The target is the FCP1 homology domain of the ubiquitin-like domain-containing CTD phosphatase from Arabidopsis thaliana.

Here is its sequence: CRQGKKLLVLDIDYTLFDHRSTAENPLQLMRPYLHEFLTAAYAEYDIMIWSATSMKWVELKMTELGVLNNPNYKVTALLDHLAMITVQSDTRGIFDCKPLGLIWALLPEFYNPGNTIMFDDLRRNFVMNPQNGLTIKPFRKAHANRDTDQELVKLTQYLLTI

Here is our starting nanobody, numbered sequentially along the chain: QVQLQESGGGLVQPGGSLRLSCAASGFTFSDHWMYWVRQAPEKGLEWVSTISYSGNVKYYKDSVKGRFTVSRDNAKNTLYLQMNSLKPEDAAQYYCAKLPDGIVFPGRVVSEVLYRGQGTQVTVSS

Every structure and outcome that follows is computed, with nothing measured at the bench.

We begin with Asp101Pro in the binder's CDR3, where the aspartate rests against target Leu82. Per the model, binding moves neither up nor down, so the starting design remains the incumbent, the one to beat. Proline touches the same leucine, suggesting that this contact needs no charge.

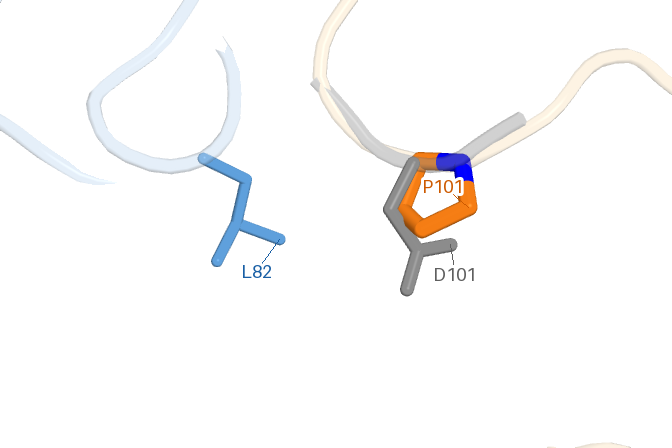
Asp101Pro is shown beside target Leu82, with the old side chain gray, the new one orange and the target blue. Each close-up shows one of several predicted models, with close polar atoms joined by dashes; only those that persist from model to model count as bonds in the text.

Asp101Ala replaces that same neighbor of target Leu82 with something smaller. With this mutation, the complex is predicted to be about as stable as before. Alanine hardly reaches the leucine, so the contact itself looks dispensable.

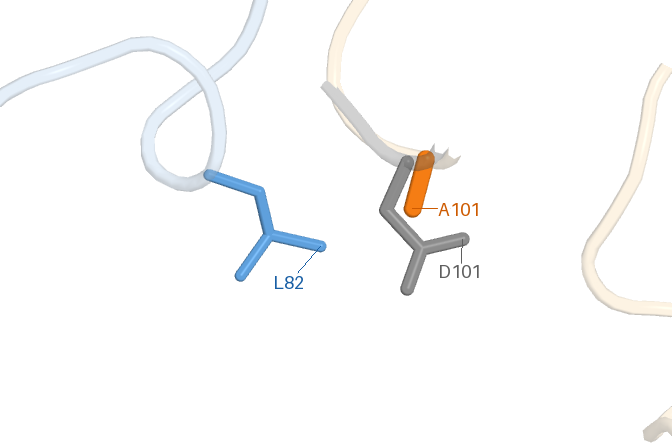
Asp101Ala is shown beside target Leu82.

Gly102Phe/Val104Trp changes two CDR3 residues whose backbones hydrogen-bond to those of target Asp80 and Leu78, respectively; the valine also touches target Met55. What the pair does to predicted binding is weaken it severely. The model finds no reliable pose. Two large rings may obstruct the backbone pairing, but we cannot divide the blame.

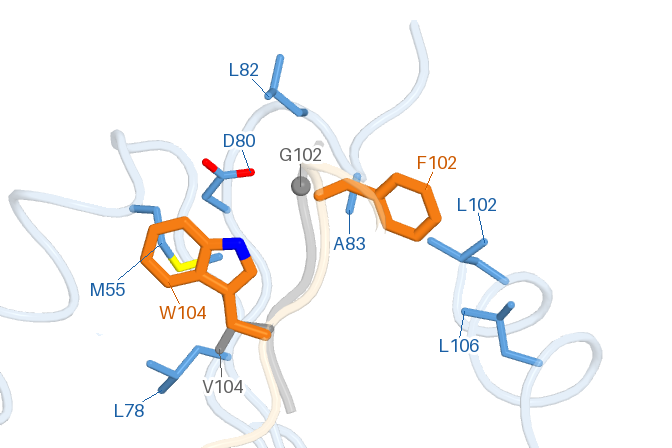
Gly102Phe/Val104Trp appears with target residues including Met55, Leu78 and Asp80.

Gly102Tyr changes only the glycine paired with target Asp80. Scoring this mutant suggests poorer binding. Tyrosine keeps the backbone bond and adds contacts with target Leu82, Ala83 and Leu102, so the extra packing does not pay. Perhaps the loop needs a conformation that glycine adopts more easily.

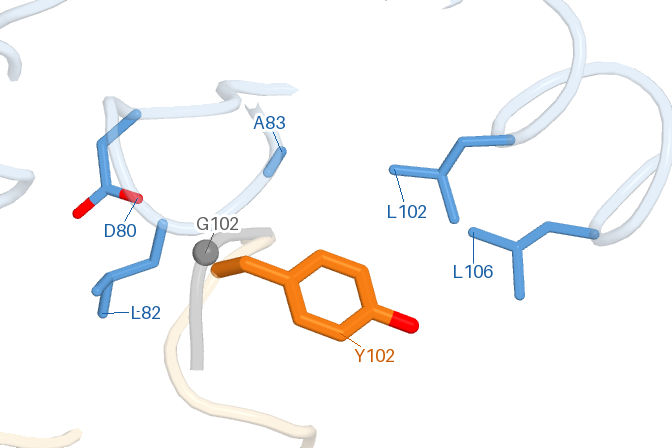
Gly102Tyr appears with target Asp80, Leu82, Ala83, Leu102 and Leu106.

In CDR1, Asp31Glu lengthens a side chain that lies against target Lys56 and forms a salt bridge with it. Think of this as neutral for modelled binding. Glutamate preserves both interactions, so either acid seems to serve.

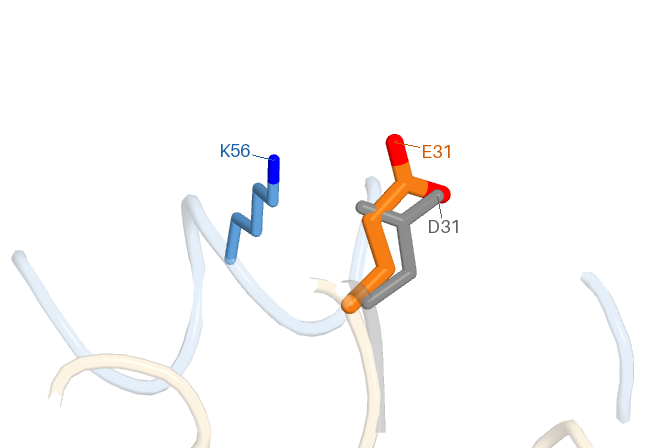
Asp31Glu is drawn with target Lys56.

Gly102Val returns to the backbone partner of target Asp80. Per the model, binding moves sharply downward, and no trustworthy pose emerges. Valine branches close to the backbone and restricts its angles, which fits the idea that this position needs glycine's freedom or small size.

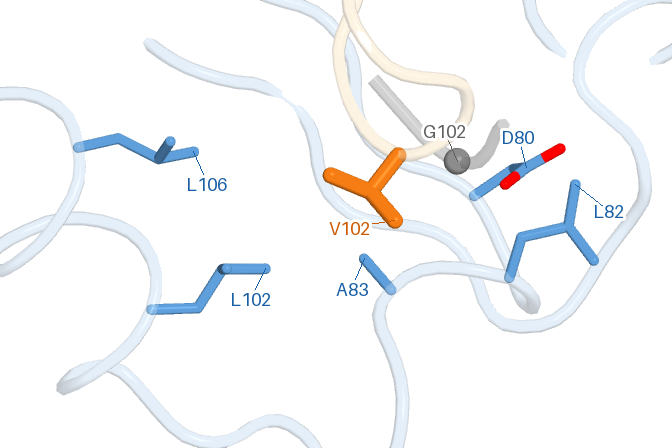
Gly102Val is drawn with target residues including Asp80, Leu82 and Ala83.

Arg108Trp replaces a CDR3 arginine that touches target Cys1. If the binder acquires it, the complex is expected to be about as stable as before. Tryptophan keeps that contact and reaches target Leu107, so a ring apparently fits here without offering a net gain.

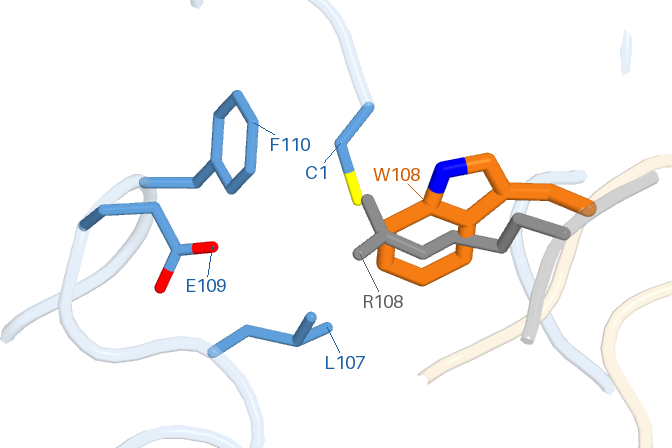
Arg108Trp is shown with target Cys1, Leu107, Glu109 and Phe110.

Trp33Arg replaces a CDR1 ring that hydrogen-bonds to target Glu59 and lies against both it and Leu78. The mutation greatly weakens predicted binding. Arginine forms a salt bridge with Glu59, but the ring's packing disappears, along with binder Ser52's hydrogen bond and Asp31's salt bridge. Complementary charge seems a poor substitute for the ring's shape.

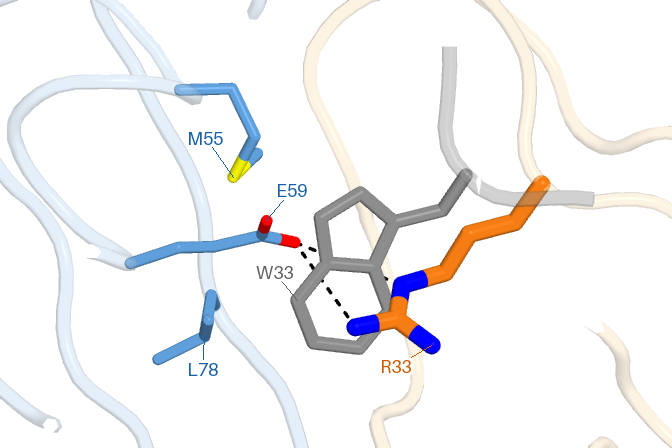
Trp33Arg is shown with target Met55, Glu59 and Leu78.

Still working from the starting design, we come to Ser30Gly/Phe105Leu. The CDR1 serine only grazes target Lys56, while the CDR3 phenylalanine contacts target Ala77 and Leu107. Scoring the pair suggests better binding, and this mutant becomes the incumbent. Leucine retains only the Ala77 contact, binder Ser54 gains a hydrogen bond to target Glu59, and binder Ile103 trades target Leu79 for Leu102 and Leu106. The loops may settle more comfortably, though neither mutation can be credited alone.

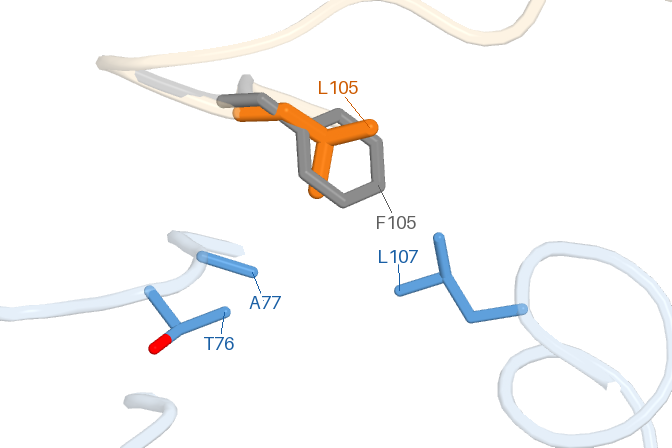
Phe105Leu appears with target Thr76, Ala77 and Leu107.

Arg108Tyr changes an arginine that now touches target Cys1 and Phe110. Think of it as a slight upgrade to predicted binding, which we carry forward. Tyrosine keeps both contacts, adds target Leu107 and hydrogen-bonds to target Glu109. A ring with a polar tip plausibly suits this hydrophobic patch beside an acid; tryptophan, tried in the earlier background, made no such bond.

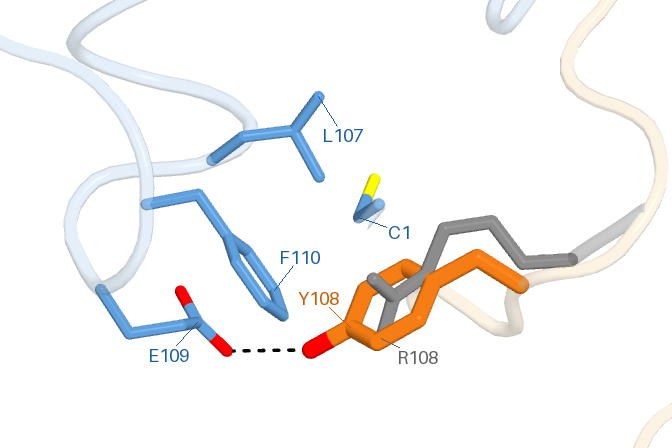
Arg108Tyr appears with target Cys1, Leu107, Glu109 and Phe110.

In CDR2, Tyr53Lys replaces a ring lying against target Lys56 and Glu59. Relative to the incumbent, computed binding moves downward. The new lysine scarcely meets the target, and binder Asp31's salt bridge and Ser54's hydrogen bond are lost. Reduced packing is a likely cause, perhaps compounded by repulsion from target Lys56.

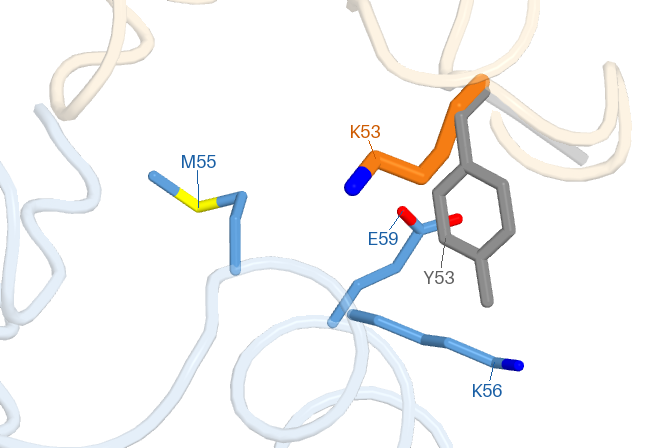
Tyr53Lys is drawn with target Met55, Lys56 and Glu59.

Gly107Asn adds a side chain at a CDR3 position with no consistent target contact. With it, the modelled complex is about as stable as before, so glycine stays. Asparagine merely brushes target Lys74, probably too lightly to matter.

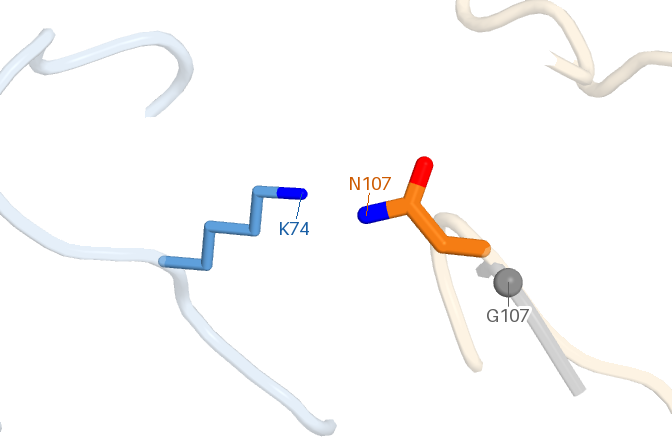
Gly107Asn is drawn with target Lys74.

Next comes Val104Leu/Pro106Leu. The valine touches target Met55 and pairs with the backbone of Leu78, while the proline skims target Val75 and Thr76. What these mutations do to computed binding is weaken it. Yet binder Leu104 keeps the old interactions, both leucines press against target Leu78, and binder Leu106 contacts Val75 and Thr76, making a backbone bond to the latter. Meanwhile binder Trp33 loses Leu78 and Ser54 loses its bond to target Glu59, so gains in CDR3 may come at the other loops' expense. We cannot separate the two mutations.

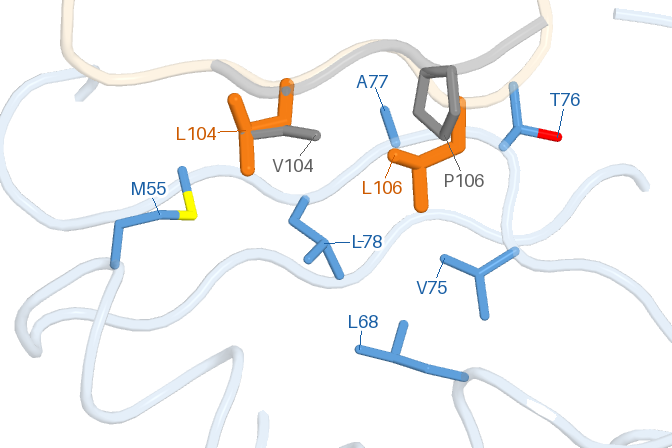
Val104Leu/Pro106Leu is shown with target residues including Met55, Val75, Thr76 and Leu78.

Trp33Arg now recurs in the current incumbent, where the ring still contacts target Leu78 and hydrogen-bonds to Glu59. The calculation suggests far poorer binding. Arginine again makes its salt bridge, but the pose shifts and binder Asp31 and Ser52 lose their polar interactions. Tryptophan probably helps hold its neighbors in place.

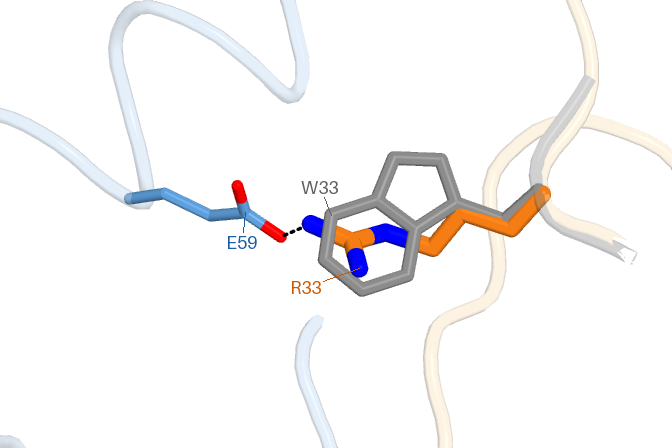
Trp33Arg is shown with target Glu59, with the old binder laid onto the new pose.

Tyr108Phe removes the hydroxyl from a residue that hydrogen-bonds to target Glu109 and touches Cys1, Leu107 and Phe110. Think of this as a predicted downgrade to binding. Phenylalanine keeps the packing but loses the bond, which points to the hydroxyl as useful, although some contacts elsewhere also disappear.

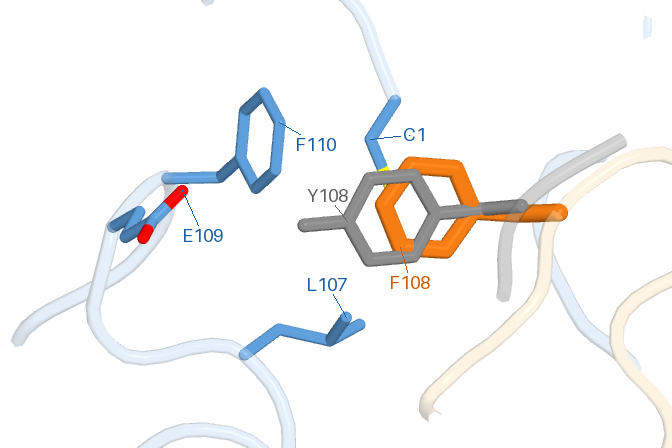
Tyr108Phe appears with target Cys1, Leu107, Glu109 and Phe110.

Val110Met lengthens a CDR3 side chain resting on target Leu106. Per the model, binding falls. Methionine reaches target Leu107 as well, but binder Val113 loses its hold on Leu106. The longer, more flexible chain may disturb a fit that the compact valines share.

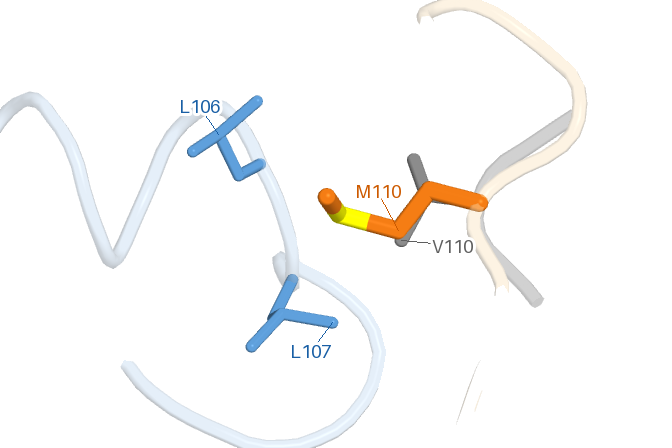
Val110Met appears with target Leu106 and Leu107.

Ser52Thr adds a methyl group to a CDR2 residue that touches and hydrogen-bonds to target Glu59. If the binder acquires it, the complex is predicted to be less stable. Threonine keeps both interactions, so the local contacts do not explain the result. Farther away, the losses include binder Tyr108's bond to target Glu109.

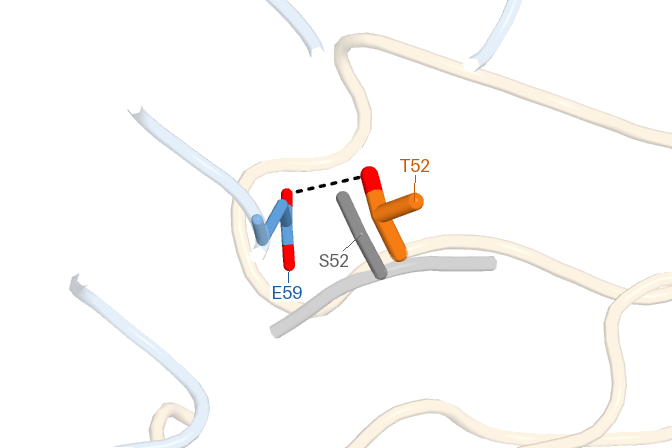
Ser52Thr is drawn with target Glu59.

Tyr53Ile revisits the ring lying against target Lys56 and Glu59. It slightly strengthens predicted binding, giving us a new incumbent. Isoleucine contacts target Met55 and Lys56, while its backbone and that of binder Ser54 hydrogen-bond to Glu59. A compact hydrophobic side chain may let the loop sit closer while supplying the packing that lysine lacked.

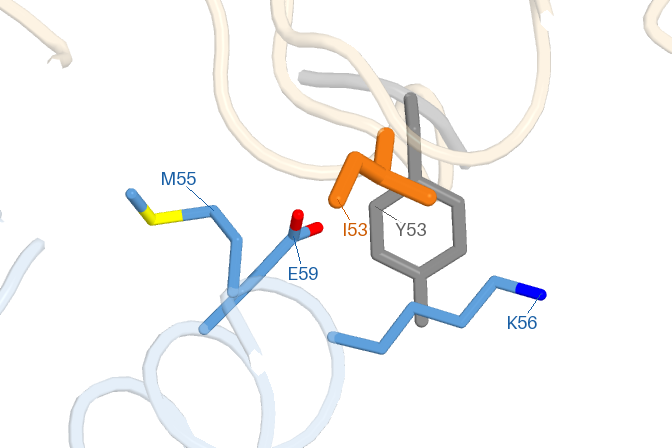
Tyr53Ile is drawn with target Met55, Lys56 and Glu59.

Asn56Thr changes a CDR2 residue with no lasting target contact. Scoring suggests essentially unchanged binding, and the incumbent stays. Threonine only grazes target Glu59, consistent with a peripheral position.

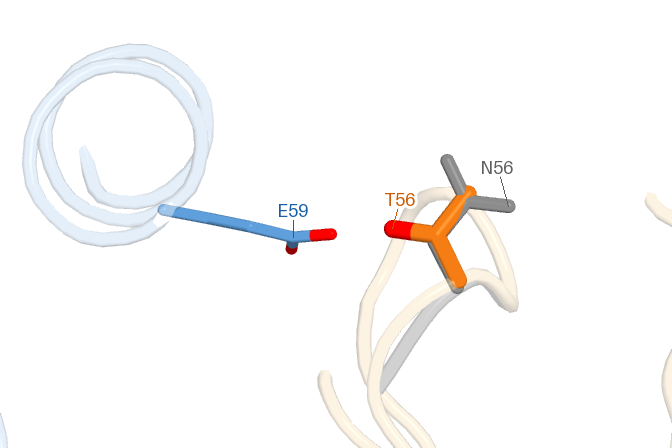
Asn56Thr is shown beside target Glu59.

The best design overall therefore carries Ser30Gly/Tyr53Ile/Phe105Leu/Arg108Tyr. It is predicted to bind far better than the start, and the model is confident in its interface.

Here is its sequence: QVQLQESGGGLVQPGGSLRLSCAASGFTFGDHWMYWVRQAPEKGLEWVSTISISGNVKYYKDSVKGRFTVSRDNAKNTLYLQMNSLKPEDAAQYYCAKLPDGIVLPGYVVSEVLYRGQGTQVTVSS

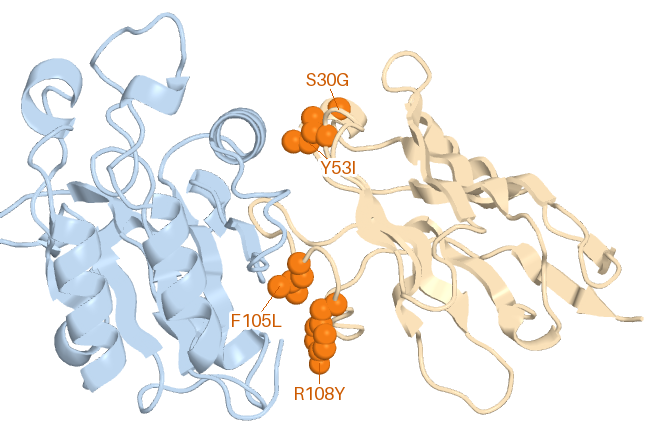
The final complex is shown with the target pale blue, the binder pale orange and the side chains that differ from the start as orange spheres.

So what does this target want? Around target Glu59, the predictions favor uncharged hydrogen-bond donors: binder Trp33, whose ring also covers target Leu68 and Leu78, and the small Ser52 and Ser54. Beside them, they favor a compact hydrophobic residue at binder position 53, against target Met55 and Lys56, and accept either acid at binder position 31 to pair with that lysine.

In CDR3, they favor backbone pairing with target Asp80 and Leu78 through binder Gly102 and Val104, and valines at binder positions 110 and 113 against target Leu106. Binder Leu105, on target Ala77, is supported only together with Gly30. Tyrosine is preferred at binder position 108, against target Cys1, Leu107 and Phe110, although its bond to Glu109 does not appear in the final model.

The predictions argue against adding a side chain at binder position 102, putting arginine at 33 or lysine at 53, and enlarging 52 or 110. The substitutions tried at binder positions 56, 101 and 107 matter little. Several mutants gain contacts locally yet lose predicted binding, so judge each new contact by what happens to the rest of the interface.